# Fitting a nanobody to a carrier domain

How does a binder cover a greasy patch that is bordered by charges? The target, a carrier domain-containing protein from Paenibacillaceae, presents a helix rich in valine and isoleucine, with a lysine among them and an acidic loop alongside. A partner must shield the hydrocarbon from water while satisfying the polar groups nearby.

Target sequence: MIQLTKEQEIMGFLRKTIANLTENPALEQELEDDQLIQQAGMDSVRIIKLIVEIELNYEIAFDDDELLTENFATLKVIGEQINQKLGVSL

Starting nanobody: EVQLVESGGGLVQAGGSLRLFCAASGFTFGDLIPAWLRQAPGKRREWVALIDYEGSTLYADSVKDRFTISRDNAKNTVSLQMNSLKPEDTAIYFCARIDPNLVRLWGQGTQVTVSS

Here is the predicted structure of the unmutated complex.
């Protein structure tokens, strides 16, 4: 609430977006931070759509050398990518 | 040689329409994801639209219901129909394709200028 960290806000956005993309509302709460999202229903097309939603929401742009499957494999890693881009953008 | 070539850009008055085309050579779109991005002066490149191999689309909210992405697998092309154009749509428009490993190929871009 008053002390929501940037990281907590980012993780909440990711959980909600993944739940929407997979059409599985339970994932918002049940997806673990270090769980491979591909095993939770995020195929390559949905991962691309997630990347687009991230770029639109945070007004950032990933470079081609940052678009690696391992950089978008888990909520934890995705959050780290976003945090790095926001730090560079600031 | 593997490349994407955009065409159809130009100057248009607000409220007008343009259709952009992207031709692929050296590969077929197939199960790849064609997309359009744009970059306005002083801004970062942003997503406009994508279309997957099943025809499912994603649009930026700012262009939704005004722009339509289409693919023609027989001609190995992707197009972007842009209606109700606004001055804020002024940008260089880039065709891209994204493979399942997130590797992107870019075109050189085509300028779209919308005057009021």
């Amino acid at each position: 609430m008053i002390q929501l960290t940037k990281e907590q806000e980012i993780m909440g956005f990711l959980r909600k977006t993944i739940a929407n993309l997979t059409e599985n509302p339970a994932l918002e709460q049940e997806l673990e931070d270090d769980q491979l999202i591909q095993q939770a229903g995020m195929d390559s097309v949905r991962i691309i759509k997630l990347i687009v939603e991230i770029e639109l929401n945070y007004e950032i742009a990933f470079d081609d050398d940052e678009l690696l499957t391992e950089n978008f494999a888990t909520l934890k890693v995705i959050g780290e990518q976003i945090n790095q881009k926001l730090g560079v953008s600031l | 040689e593997v490349q994407l070539v955009e065409s159809g850009g130009g100057l248009v008055q607000a409220g007008g329409s343009l259709r952009l085309f992207c031709a692929a050579s050296g590969f077929t779109f197939g199960d790849l994801i064609p997309a359009w991005l744009r970059q306005a002066p002083g801004k970062r490149r942003e997503w406009v639209a994508l279309i997957d191999y099943e025809g499912s689309t994603l649009y930026a909210d700012s262009v939704k219901d005004r722009f339509t992405i289409s693919r023609d697998n027989a001609k190995n092309t992707v197009s972007l129909q842009m209606n109700s154009l606004k001055p804020e749509d002024t940008a260089i428009y880039f065709c891209a394709r994204i493979d399942p490993n997130l590797v992107r190929l870019w075109g050189q871009g085509t300028q779209v200028t919308v005057s009021s």

All structures and outcomes here are model predictions, and experiments might show something different. Numbering runs sequentially along each chain, without an antibody scheme, and residues belong to the nanobody unless marked as the target's. Each mutant is compared with its parent, the best design so far.

## The helix face and CDR3

Problem: I33 in CDR1 touches target V45 and I48, L50 in CDR2 touches target K49, and I98 in CDR3 touches target I48. What does I33P+L50Y+I98T do?

Solution: It is predicted to be strongly deleterious, and no reliable complex emerges. Backbone restraint, aromatic bulk and added polarity arrive together, so any could be responsible.

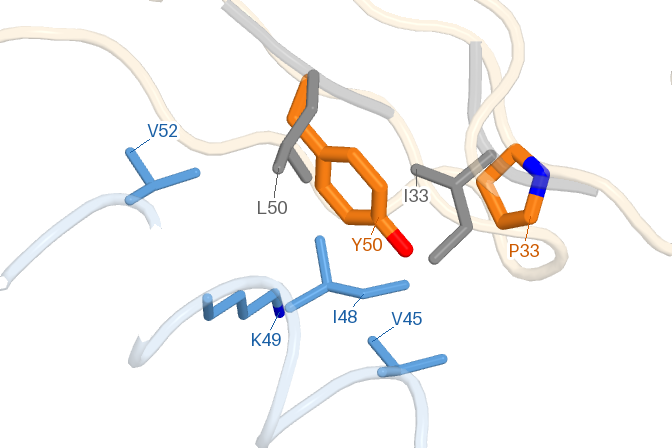
L50Y and I33P are overlaid on the parent's pose near target V45, I48, K49 and V52, with old side chains gray, new ones orange and target residues blue. In every panel, a dashed line is a polar contact in that particular model; only those that persist from model to model count as bonds in the text.

Problem: I98V alone trims a side chain resting against target I48. How does it fare?

Solution: This mutant is a poorer predicted binder. V98 still meets target I48, but L102 loses target T69, and R104 trades its salt bridge with target D64 for one with target E55. CDR3 may settle differently.

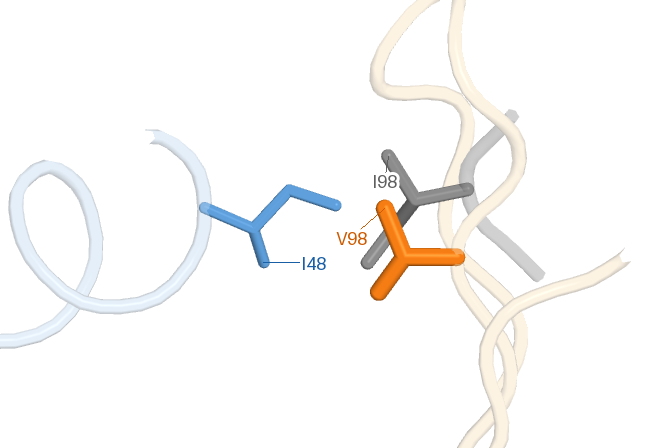
I98V appears beside target I48.

Problem: I33 touches target V45 and I48, P100 grazes target S44 and T69, and L102 nestles among target I47, I48, I51, L67 and T69. What follows from I33L+P100E+L102V?

Solution: Predicted binding is far poorer, with no dependable placement. Valine may be too short to span the target's helix and loop, although its effect is not isolated.

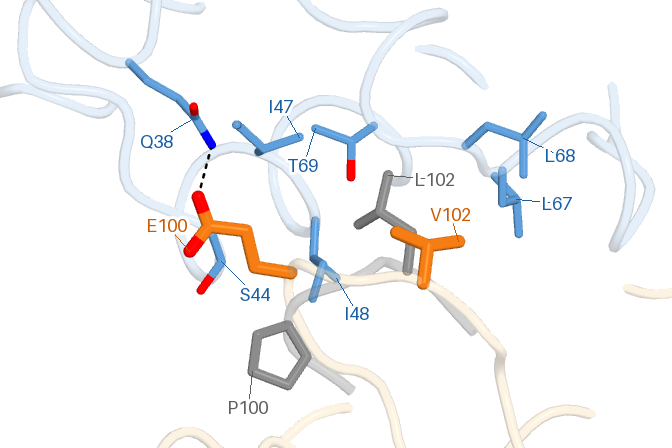
L102V and P100E appear with target S44, I47, I48, L67 and T69.

Problem: D99N removes a CDR3 charge that only brushes target I48. Does it matter?

Solution: The mutation is predicted to be neutral and is not kept. N99 remains peripheral, while L50 gains contact with target V52. This charge seems to contribute little.

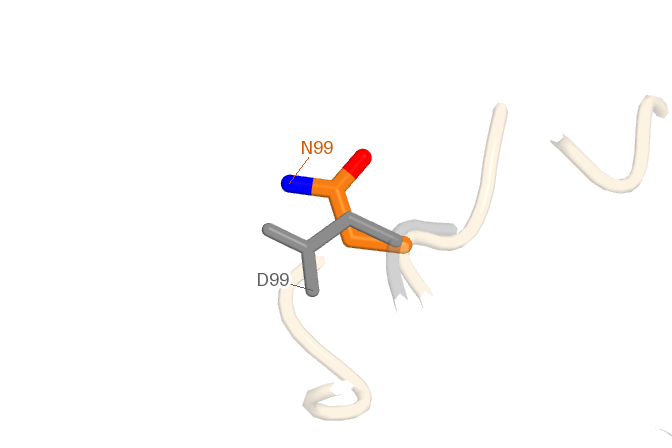
D99N is shown with no target residue close enough to draw.

Problem: V103 in CDR3 has no lasting target contact. What does V103Q do?

Solution: It is predicted to be beneficial, and this mutant becomes the parent. Q103 hydrogen-bonds to the backbone of target L67, probably because glutamine supplies both reach and a polar tip that valine lacks.

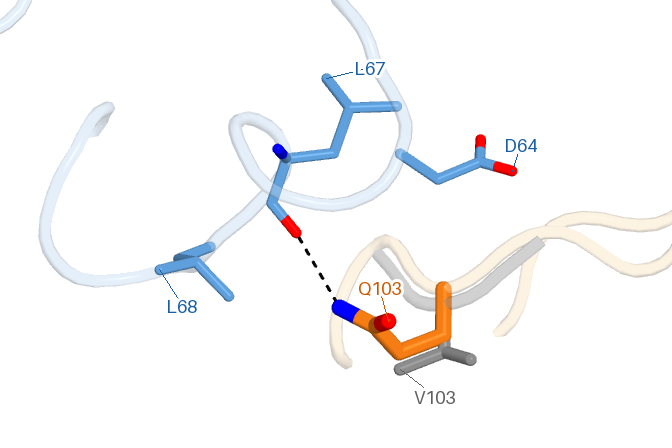
V103Q appears with target D64, L67 and L68.

## Around target V45, I48 and K49

Problem: P34 in CDR1 makes no persistent contact, while Y53 in CDR2 leans on target V45. How does P34M+Y53N compare?

Solution: Predicted binding is essentially unchanged, so the parent stays. M34 also lacks a steady contact, and N53 only skims target V45, suggesting that the aromatic ring is dispensable.

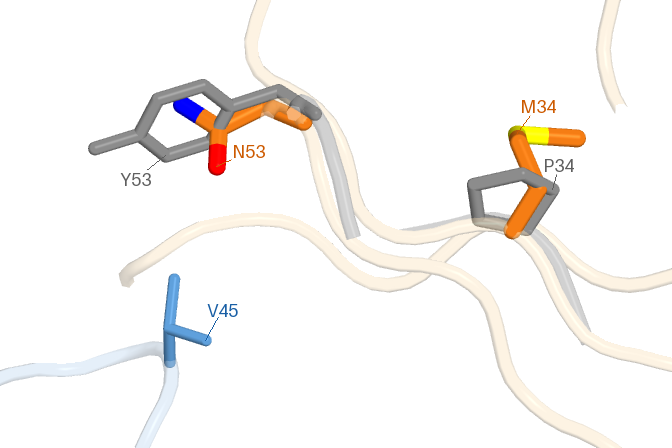
Y53N and P34M are shown with target V45.

Problem: In this parent, I33 touches target V45 and L50 touches target V52. What is the effect of I33F+L50I?

Solution: The pair is predicted to be strongly deleterious. F33 reaches target V45 and I48, but I50 merely grazes target I48, and framework W106 loses its hydrogen bond to target D64. The larger ring or the altered branching may shift the nanobody.

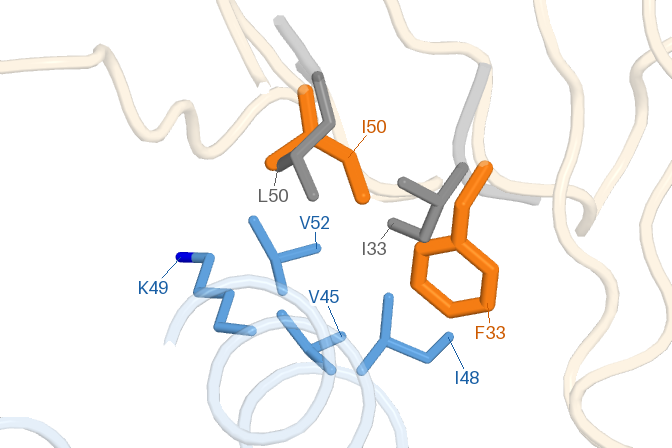
I33F and L50I appear with target V45, I48, K49 and V52.

Problem: I33 touches target V45, I98 touches target I48, and P34 has no steady partner. What about I33V+P34M+I98V?

Solution: This is a better predicted binder, and all three mutations enter the parent. V33 touches target V45 and I48, V98 retains target I48, and M34 stays out of contact. Since I98V alone is unfavorable in the starting design, its effect may depend on its neighbors. No single mutation can take the credit.

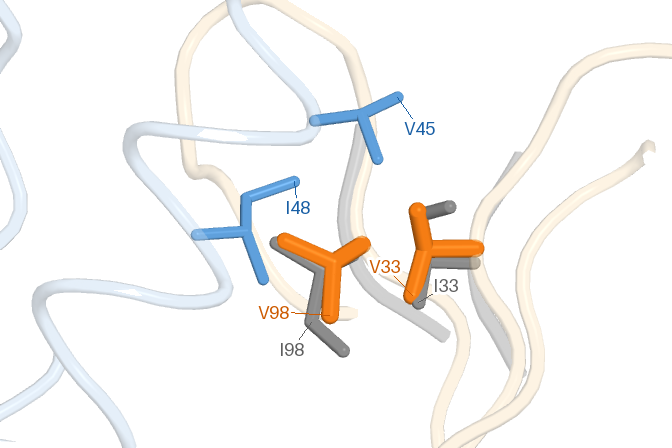
I33V and I98V are shown with target V45 and I48.

Problem: D52 in CDR2 touches target V45 and forms a salt bridge with target K49, while V98 meets target I48. How does D52Q+V98T fare?

Solution: It is a far poorer predicted binder, without a trustworthy pose. Glutamine lacks the charge for a salt bridge, and threonine puts a hydroxyl at a greasy contact. Either could be costly.

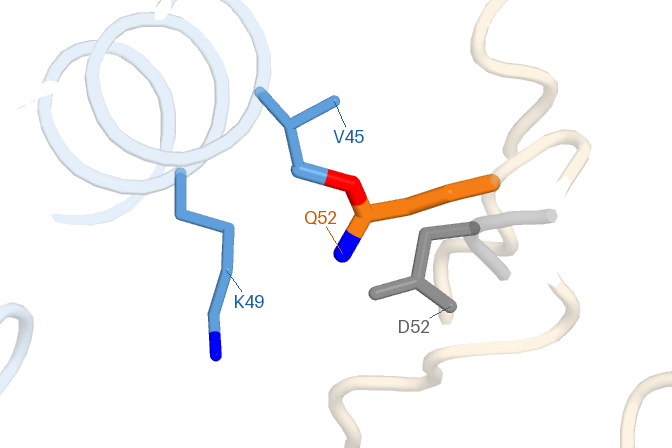
D52Q appears with target V45 and K49.

Problem: V98M lengthens the side chain lying against target I48. What results?

Solution: The mutation is predicted to be deleterious. M98 keeps that contact, but S56 loses its hydrogen bond to target K49. Flexible methionine may fit less neatly than compact valine.

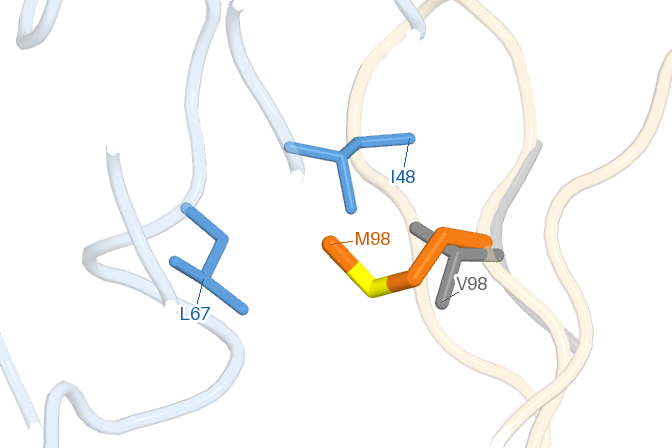
V98M is shown with target I48 and L67.

## Where the target's helix meets its loop

Problem: D52 pairs with target K49, P100 skims target S44 and T69, and L102 lies between the target's helical isoleucines and its L67 and T69. What does D52Q+P100K+L102T do?

Solution: Predicted binding is much poorer, and the complex cannot be modelled reliably. Losing the acid or the leucine is a plausible cause, though the added lysine cannot be excluded.

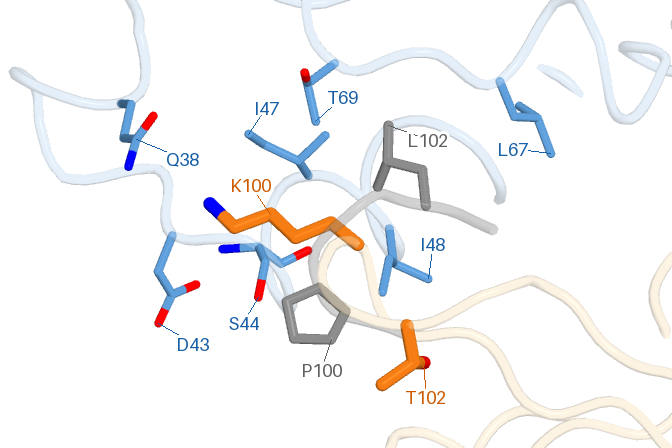
L102T and P100K are overlaid on the parent's pose near target S44, I47, I48, L67 and T69.

Problem: P100S replaces the rigid CDR3 residue that lightly touches target S44 and T69. What happens?

Solution: The change is predicted to be neutral, and the parent keeps proline. S100 makes the same glancing contacts, so the ring appears unnecessary for shaping this loop.

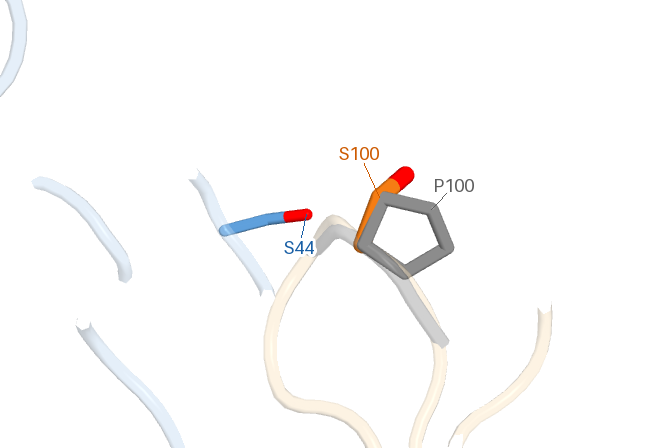
P100S appears beside target S44.

Problem: L58 in CDR2 lies against target K49, V52 and E53, V98 meets target I48, and L102 spans the target's helix and loop. How does L58S+V98P+L102M compare?

Solution: It is predicted to be strongly deleterious, leaving no convincing binding arrangement. Several nonpolar contacts are altered at once, and proline may also distort CDR3.

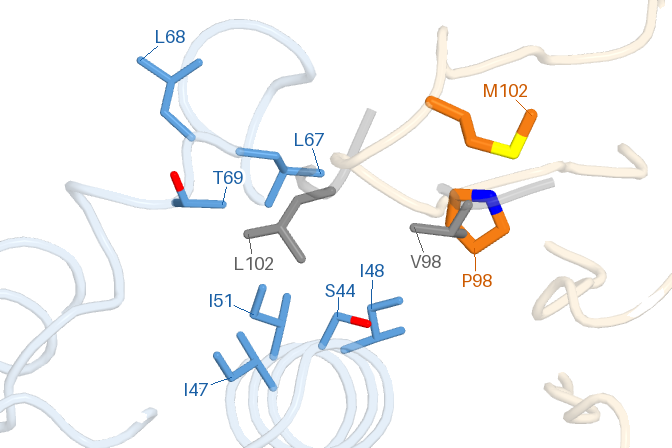
L102M and V98P are overlaid on the parent's pose near target I47, I48, I51, L67 and T69.

Problem: L102 touches target I47, I48, I51, L67 and T69. What does L102P do alone?

Solution: The mutant is a far poorer predicted binder. P102 only brushes target L67 and L68, Q103 loses its backbone bond to target L67, and framework R44 loses contact with target I60. Leucine probably anchors this region, although proline's backbone restraint may add to the damage.

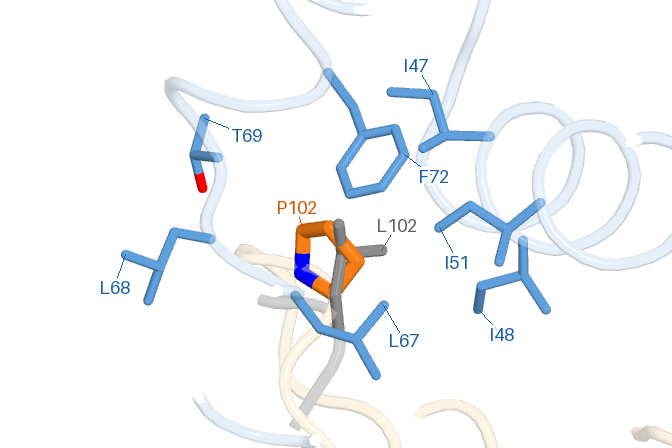
L102P appears with target I47, I48, I51, L67, L68, T69 and F72.

Problem: Q103 hydrogen-bonds to the backbone of target L67. What follows from Q103W?

Solution: This mutation is predicted to be deleterious. W103 makes only slight contact with target L67, and the bond is gone. As with valine, a largely nonpolar side chain seems no substitute for the amide.

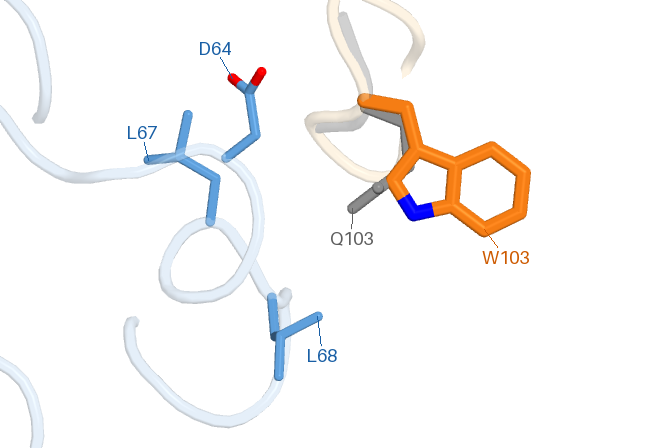
Q103W is shown with target D64, L67 and L68.

## CDR1 and CDR2

Problem: V33 touches target V45 and I48, L50 touches target K49 and V52, and Y53 touches target V45. How does V33F+L50E+Y53F fare?

Solution: Predicted binding is far poorer, and the pose is uncertain. F33 may crowd the helix, or E50 may bury a charge against target V52, but these effects cannot be separated.

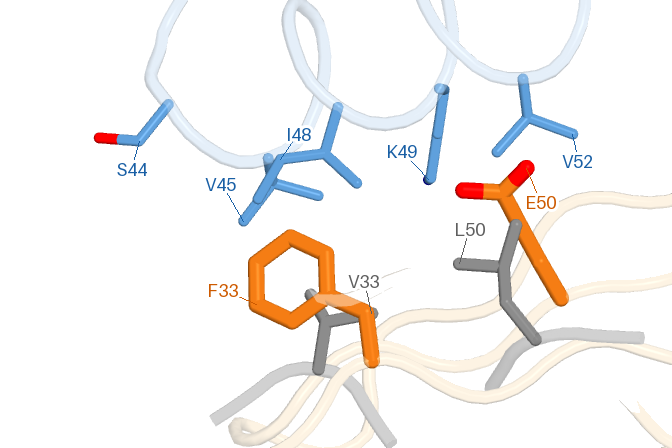
V33F and L50E appear with target S44, V45, I48, K49 and V52.

Problem: Neither F29 nor L32 in CDR1 touches the target consistently. What does F29I+L32Y do?

Solution: The pair is predicted to be beneficial and is kept. Neither new residue makes a steady contact. Q103 gains a hydrogen bond to the backbone of target D64, while S56 loses its bond to target K49 and L102 loses contact with target I48. These contacts do not clearly explain the gain.

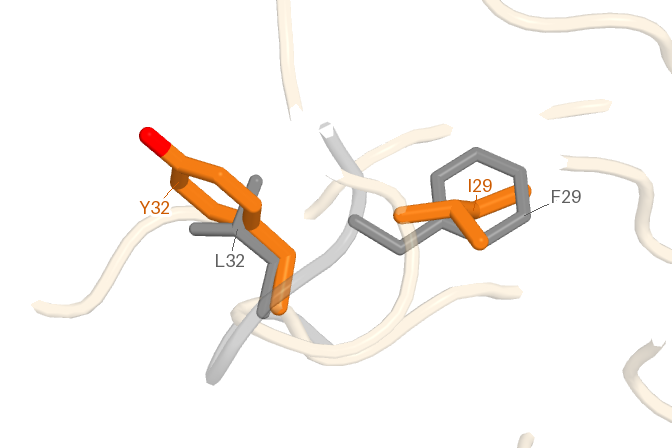
F29I and L32Y are shown with no target residue close enough to draw.

## The whole interface

The best design carries F29I+L32Y+I33V+P34M+I98V+V103Q. It is a far better predicted binder than the start, with a confidently modelled interface.

Final nanobody: EVQLVESGGGLVQAGGSLRLFCAASGFTIGDYVMAWLRQAPGKRREWVALIDYEGSTLYADSVKDRFTISRDNAKNTVSLQMNSLKPEDTAIYFCARVDPNLQRLWGQGTQVTVSS

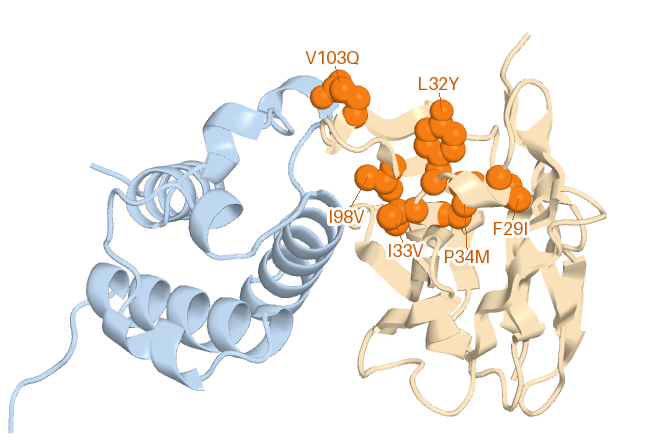
The final complex shows the target in pale blue and the nanobody in pale orange, with side chains that differ from the start as orange spheres.

The predictions favor closely fitted aliphatic side chains over the target's helix. Leucine at 102 reaches target I47, I51, L67 and T69. Valines at 33 and 98, introduced together with M34, cover target V45 and I48, while L50 and L58 lie around target K49.

Around this patch, the favored design supplies polar partners. D52 pairs with target K49, and glutamine at 103 bonds to the target loop's backbone. R104 and W106 engage target D64, W47 bonds to target E55, and R44 bonds to the backbone of target E59, although these four nanobody positions are never varied.

The predictions tolerate modest polar changes at 99 and 100. They disfavor proline at 102, tryptophan at 103 and methionine at 98. Less certainly, because the evidence comes from combined mutations, they also argue against aromatic bulk at 33, replacing L50, removing the charge at 52, and threonine at 98 or 102.